# Mutating a helical minibinder against a pyridoxamine 5'-phosphate oxidase domain protein

The starting design is a 75-residue helical minibinder that rests its first two helices and the loop after them against its target, a pyridoxamine 5'-phosphate oxidase N-terminal domain-containing protein from Betaproteobacteria. Every structure and every effect on binding here is a computational prediction, not a measurement.

Target sequence: MSETTNFHSVISKLLGGQRIATLATVDDDGLPHASLVPFALLREQASLLIHVSALAPHFGYLKRQLQAAVLISKPETAGEEVHALPRLSIQADIEFIDRQSSDYAPARDAYVQRFPEAGFMTDLQDFAFVKIKPLSGRVVAGFGAARKLDQASLQAAIETS

Starting binder: NKKELTPEELEKMKERLAKAVEWYRKEKGPDVSLEELLEEIDKMMDLLILVVFGTKSIADENEEELKEFVREIAQ

Here is the predicted structure of the unmutated complex.
Amino acid sequence: MSETTNFHSVISKLLGGQRIATLATVDDDGLPHASLVPFALLREQASLLIHVSALAPHFGYLKRQLQAAVLISKPETAGEEVHALPRLSIQADIEFIDRQSSDYAPARDAYVQRFPEAGFMTDLQDFAFVKIKPLSGRVVAGFGAARKLDQASLQAAIETS
Amino acid sequence: NKKELTPEELEKMKERLAKAVEWYRKEKGPDVSLEELLEEIDKMMDLLILVVFGTKSIADENEEELKEFVREIAQ
């Protein structure tokens, strides 16, 4: 098939095909911090979802600054051009989900559906679900194929993934 | 570089893995084989490491100690 760049397809494959993201936060000194986080999709809320432990440094960083960035990329494969790796970056507001709110059960269900092995962790009181609400982003589909994404485009992509 | 766990972090991980063993046996019943239990706890441990420490791996010595602990409590 002759490839016309289909950014929606690239975004959908990244969101559906990758289960780990790089989370960028701001540490106590105002410096960038990066960590790997498993993520799920809250499709009806057009958001990503992570589960964080109070032991993780980024737990405190997220509590202090309710903004973060997320990078999702295809892994390197031998023989592929590294500069052309498909990737999606998202600037986001974040929201801790109160265990008492009506949002909690849907979040738990979505996370466990993607990570069945996480069931025991959802009962641990020092863990929290965090909603990652997109504001803007950028997708790279390959060489010379990149696009800025507004909030509506990101929300639509998450909803239809 | 692999994350080295402090003694406090290691103890917390052991506590959580003990809860994972109890949880799995409750979900699958007391007759689950040791082999199945250990395989499933390994998956739970890998996810727990990622969620707690934001990395895919910890120091080999720490990982081996956690695996040994799981074997001990599972028997």

The binder's helix 2 lays leucines and valines across a hydrophobic target surface that includes Pro38, Phe120, Met121 and Phe127. Helix 1 runs alongside, reaching target Leu55, Phe120, Leu124 and Asp126, while the loop meets a target strand at Leu36.

## G54E

The binder's Gly54, in the loop, makes a backbone-to-backbone hydrogen bond with target Leu36. Should G54E count as a gain-of-binding mutation?

No, it is predicted to lose binding. The glutamate touches target Ser35 and hydrogen bonds to His58, but the backbone bond disappears, as does the contact between binder Leu47 and target Phe115. Glycine probably permits a loop shape that glutamate adopts less easily.

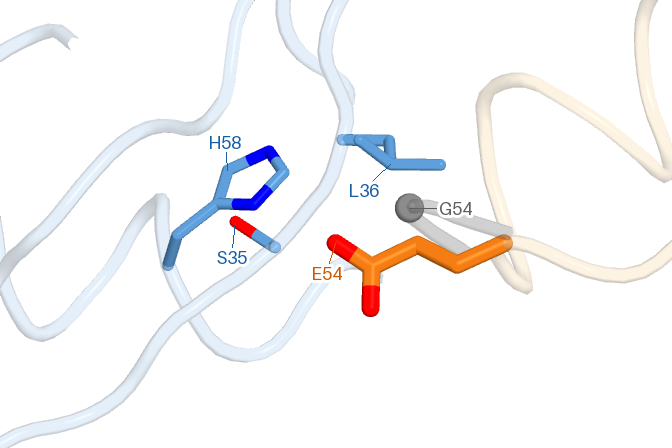
G54E beside target Ser35, Leu36 and His58, with the old residue in gray, the new one in orange and target residues in blue. Dashes in these pictures mark polar contacts in a single prediction; the text goes by what most predictions agree on, which may be fewer bonds.

## L47V

Leu47, on binder helix 2, nestles among target Pro38, Phe115, Glu117, Ala118 and Met121. Does L47V weaken binding?

Yes, in the model it does. Valine keeps only Glu117 and Met121, and binder Arg16 loses touch with target Leu55. The shorter side chain seems to leave the pocket underfilled.

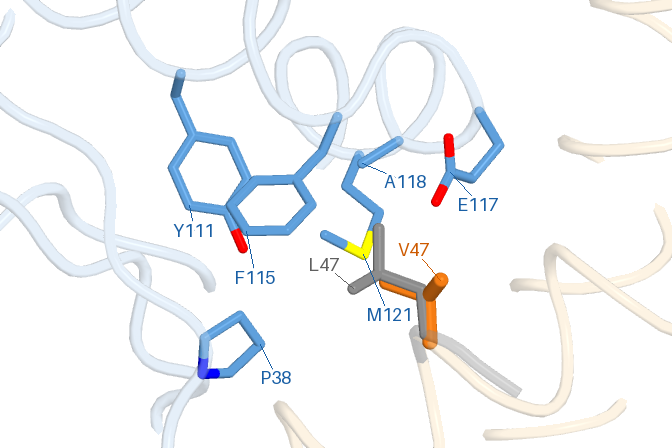
L47V among target Pro38, Tyr111, Phe115, Glu117, Ala118 and Met121.

## M44I

One turn earlier, binder Met44 lies against target Glu117 and Phe120. Does M44I make the binder stick better?

No, predicted binding gets worse. Isoleucine keeps both partners, but binder Arg16 loses target Leu55 and Leu124, and binder Leu48 loses target Phe127. A stiffer, branched side chain may nudge the helices out of position.

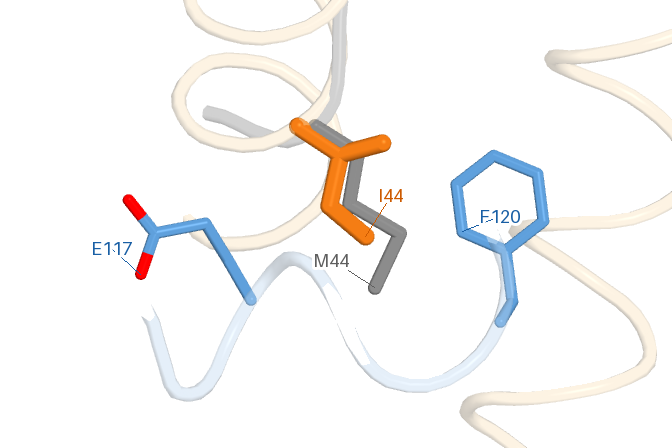
M44I next to target Glu117 and Phe120.

## A20N

Ala20, on binder helix 1, touches target Phe120. What should we expect A20N to do to binding?

Probably weaken it, and by a lot. The model no longer places the binder with confidence, so there are no reliable new contacts to read. A larger, polar side chain may simply not fit against the aromatic ring.

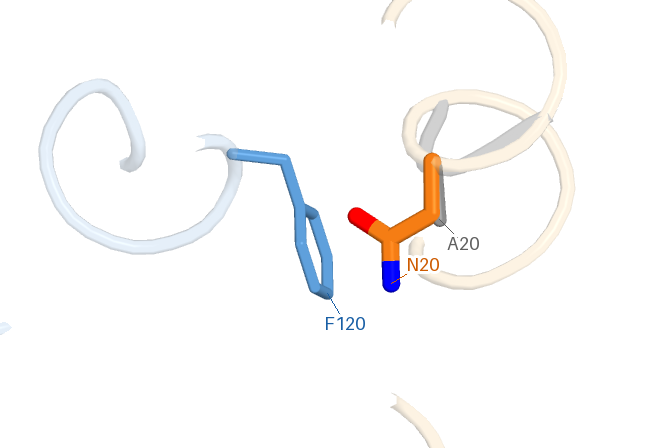
A20N near target Phe120, with the mutant laid onto the earlier design's pose.

## K19Y

Next door, binder Lys19 only grazes target Leu124. Does K19Y affect how the binder holds the target?

It seems to: predicted binding improves greatly. The tyrosine rests against target Phe120 and Asp123 and hydrogen bonds to the aspartate. The likely advantage is that one side chain offers both a ring for the hydrophobic surface and a hydroxyl for its polar edge. K19Y is carried forward in the best design so far.

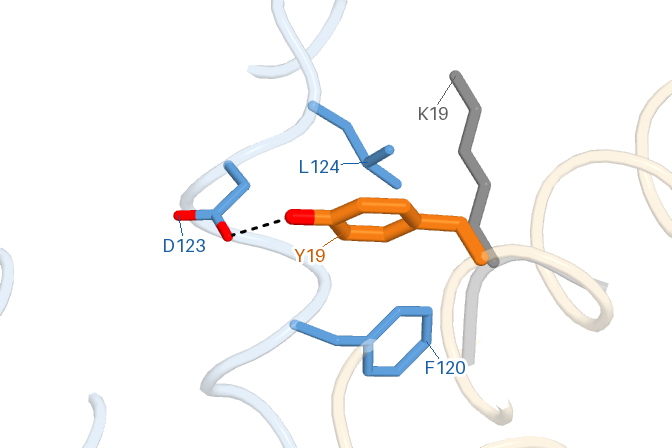
K19Y with target Phe120, Asp123 and Leu124.

## R16Y

With Tyr19 in place, binder Arg16 on helix 1 touches target Leu124 and Phe127 and forms a salt bridge with Asp126. Is complex formation favoured or disfavoured by R16Y?

Favoured, according to the prediction. Tyrosine trades the salt bridge for a hydrogen bond to Asp126 and lies against target Leu55, Leu124, Asp126 and Phe127. A ring probably suits this mostly nonpolar spot better than a charge does. The best design so far becomes R16Y/K19Y.

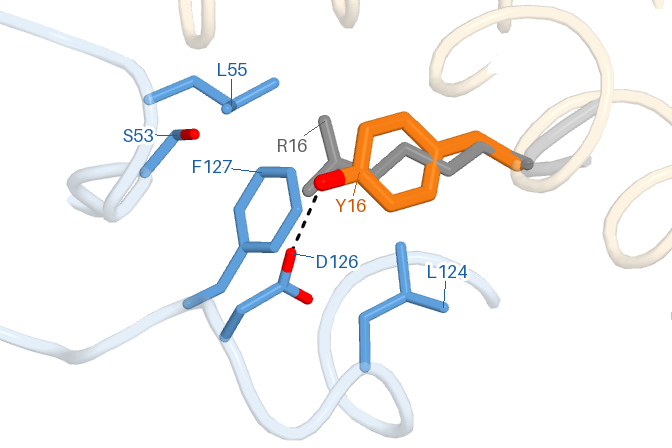
R16Y with target Ser53, Leu55, Leu124, Asp126 and Phe127.

## L50V

Leu50, on binder helix 2, covers the target's strand residues Ile20, Leu36 and Pro38. Is L50V a gain-of-binding mutation?

No, it is predicted to be neutral and is not kept. Valine holds on to Leu36 and Pro38 but no longer reaches Ile20, suggesting that this contact adds little.

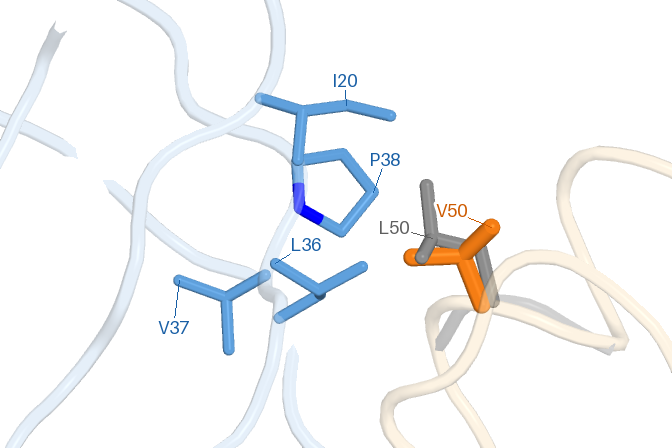
L50V beside target Ile20, Leu36, Val37 and Pro38.

## L50F

L50F puts an aromatic ring where binder Leu50 meets those same three target residues. Does it weaken binding?

No, modelled binding looks unaffected, and leucine stays. Phenylalanine touches all three, although binder Leu47 loses target Pro38, and binder Gly54 and Lys56 both lose their links to target Leu36. The contacts don't explain why this costs nothing, and they caution against blaming the G54E result on the backbone bond alone.

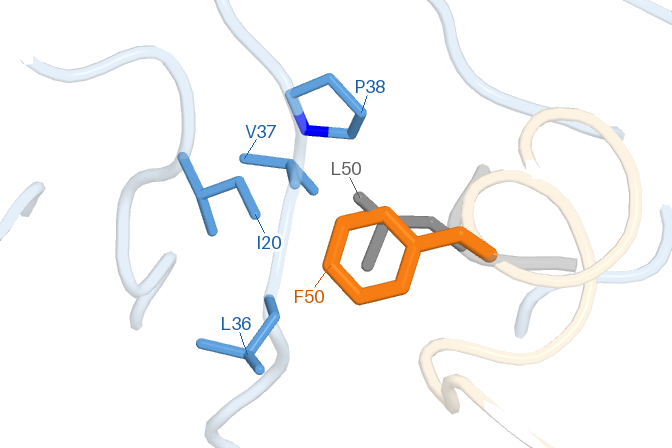
L50F beside target Ile20, Leu36, Val37 and Pro38.

## L50I

L50I keeps the size of binder Leu50 but moves its branch point, again over target Ile20, Leu36 and Pro38. Does the binder stick better?

No, computed binding stays roughly where it was, so the mutation is dropped. Like valine, isoleucine touches only Leu36 and Pro38. This position appears to accept a range of hydrophobic shapes.

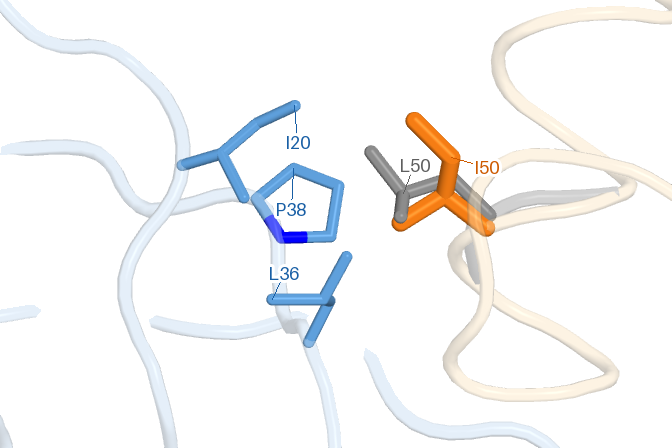
L50I beside target Ile20, Leu36 and Pro38.

## K12F

Lys12, on binder helix 1, leans on target Leu55. What would K12F be expected to do to binding strength?

Probably nothing: the prediction is about the same, and lysine stays. Phenylalanine touches Leu55 without finding another partner, which may be why the added hydrophobicity earns nothing.

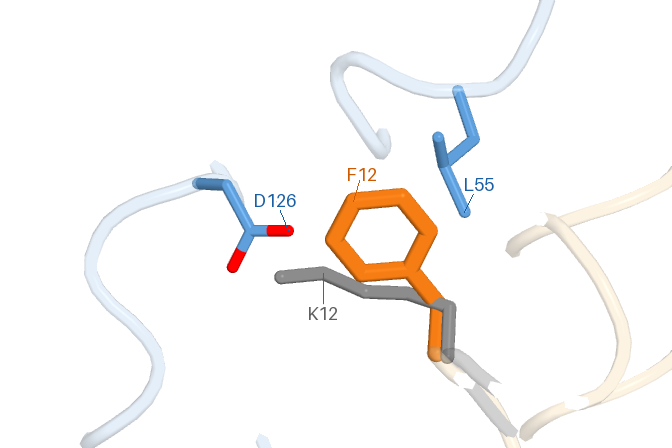
K12F near target Leu55 and Asp126.

## L48V

Leu48, on binder helix 2, contacts target Phe120, Met121 and Phe127. Does L48V make a difference?

It seems to: predicted binding weakens. Valine retains Phe120 and Met121 but falls short of Phe127, probably leaving a gap in the middle of the interface.

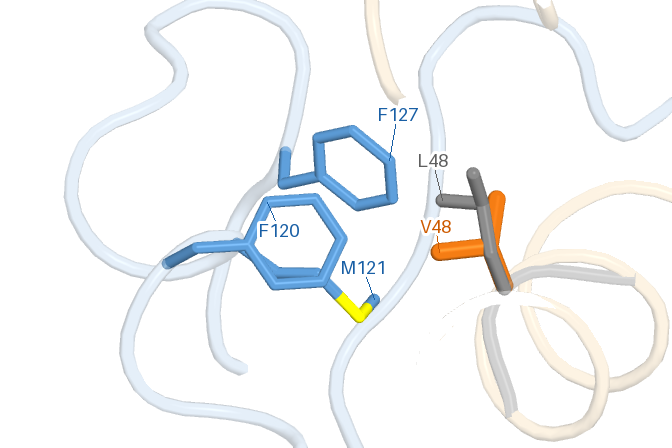
L48V with target Phe120, Met121 and Phe127.

## Y19R

The binder's Tyr19 sits against target Phe120 and Asp123, hydrogen bonding to the latter. Does Y19R favour or disfavour the complex?

The model says it disfavours it. Arginine touches only target Leu124 and forms no salt bridge with Asp123. With both lysine and arginine trailing tyrosine, this site appears to reward a ring and hydroxyl over a positive charge.

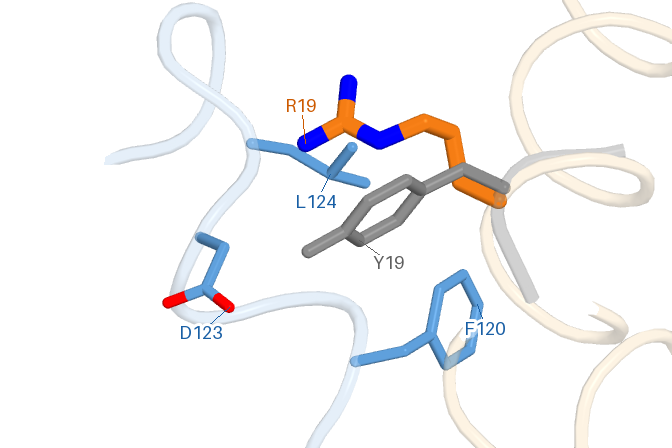
Y19R with target Phe120, Asp123 and Leu124.

## L47Y

Binder Leu47 occupies the pocket lined by target Pro38, Phe115, Glu117, Ala118 and Met121. Should L47Y be considered a gain-of-binding mutation?

No, it brings a large predicted loss. Tyrosine keeps all those partners and adds a contact and hydrogen bond with target Tyr111, so the contacts alone don't explain the result. It may crowd the pocket or bury its hydroxyl at too high a cost. Together with L47V, this suggests a space sized for leucine.

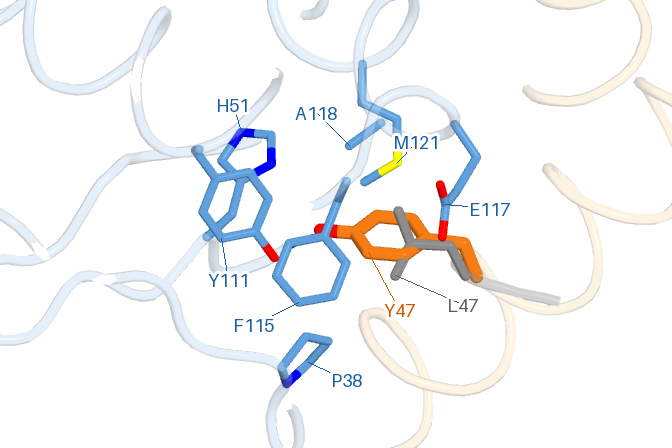
L47Y among target Pro38, His51, Tyr111, Phe115, Glu117, Ala118 and Met121.

## V52I

Val52, late in binder helix 2, touches target Ser53, Leu55 and Phe127. Does V52I weaken binding?

No, predicted binding looks unchanged, and valine stays. Isoleucine meets the same residues, so there seems to be room for its extra carbon but no reward for it.

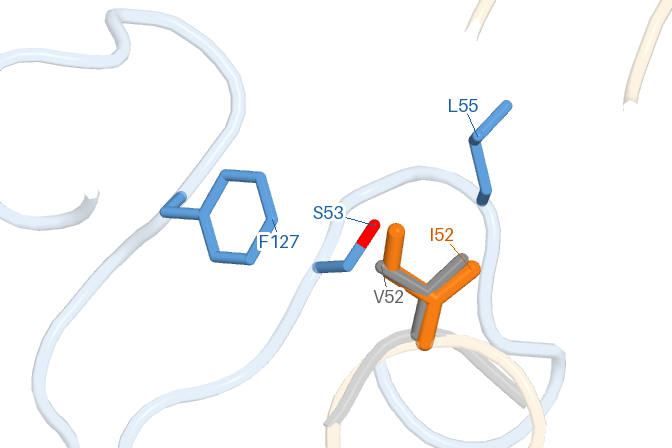
V52I with target Ser53, Leu55 and Phe127.

## K56W

In the binder's loop, Lys56 lies against target Leu36. Does K56W give the binder a better grip?

No, it makes modelled binding worse. Tryptophan keeps Leu36 and also reaches target Ile20, so no lost contact accounts for the decline. Perhaps the loop accommodates a flexible, charged side chain more easily than a bulky ring.

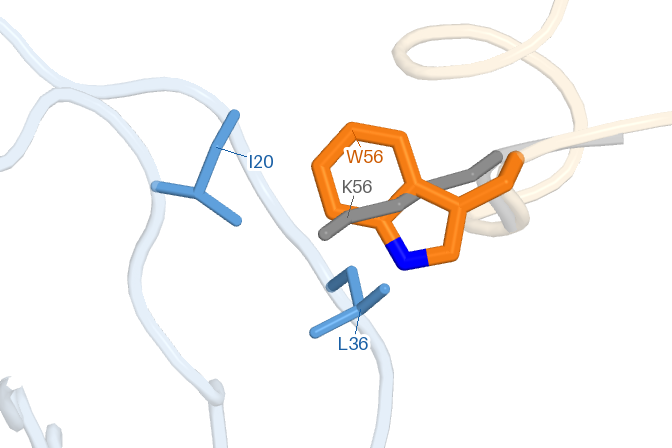
K56W next to target Ile20 and Leu36.

## E63Q

Glu63, on binder helix 3, has no consistent contact with the target. What, if anything, should E63Q do to binding?

Probably nothing: the computed result is about level, and the mutation is not kept. Glutamine makes no lasting contact either, so the charge here likely matters little to the interface.

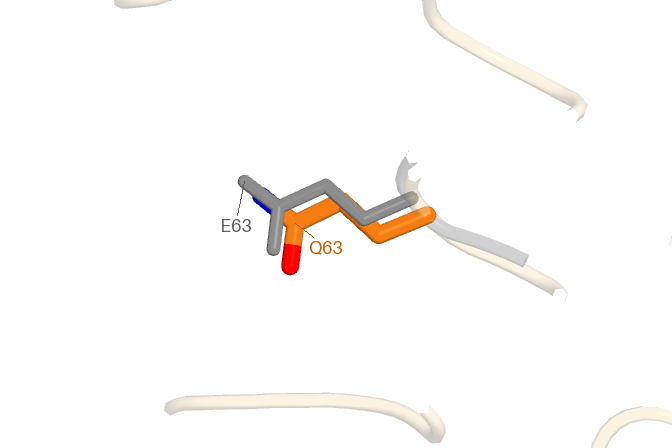
E63Q, with no target residue close enough to be drawn.

## R16Y/K19Y and what this target wants

The best design overall is R16Y/K19Y. It is predicted to bind far better than the starting design, with a confidently modelled interface.

Final binder: NKKELTPEELEKMKEYLAYAVEWYRKEKGPDVSLEELLEEIDKMMDLLILVVFGTKSIADENEEELKEFVREIAQ

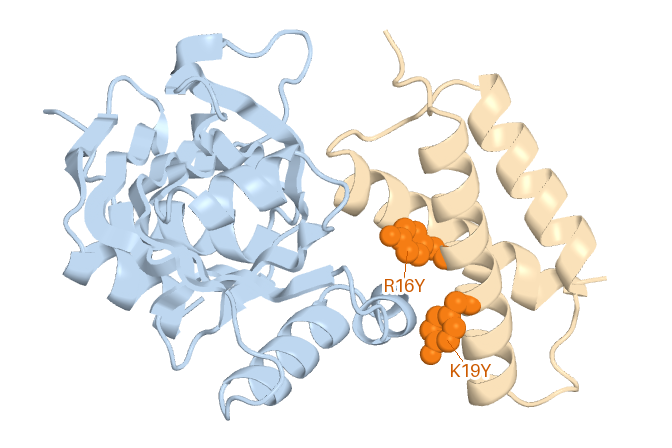
The final complex, with the target in pale blue, the binder in pale orange and the R16Y/K19Y side chains as orange spheres.

The predictions favour a closely fitted aliphatic core on binder helix 2. Leu47 fills the pocket between target Pro38, Phe115 and Met121, Leu48 spans target Phe120, Met121 and Phe127, and flexible Met44 flanks them. Binder Val51 and helix 1's Trp23 also touch this hydrophobic surface, though no mutant tests them.

The predicted gains come from helix 1, where tyrosines at binder positions 16 and 19 each cover hydrophobic surface while hydrogen bonding to a target aspartate, Asp126 and Asp123 respectively. Small residues are favoured at binder Ala20 and Gly54, on the evidence of one mutant each. Positions 50 and 52 tolerate the hydrophobic swaps tried, and the changes at 12 and 63 make little difference.

The predictions argue against shortening the binder's Leu47 or Leu48, placing isoleucine at 44, and putting a positive charge at 16 or 19 just because an aspartate is nearby. They also disfavour tyrosine at 47 and tryptophan at 56, both of which touch more of the target yet are predicted to bind less well.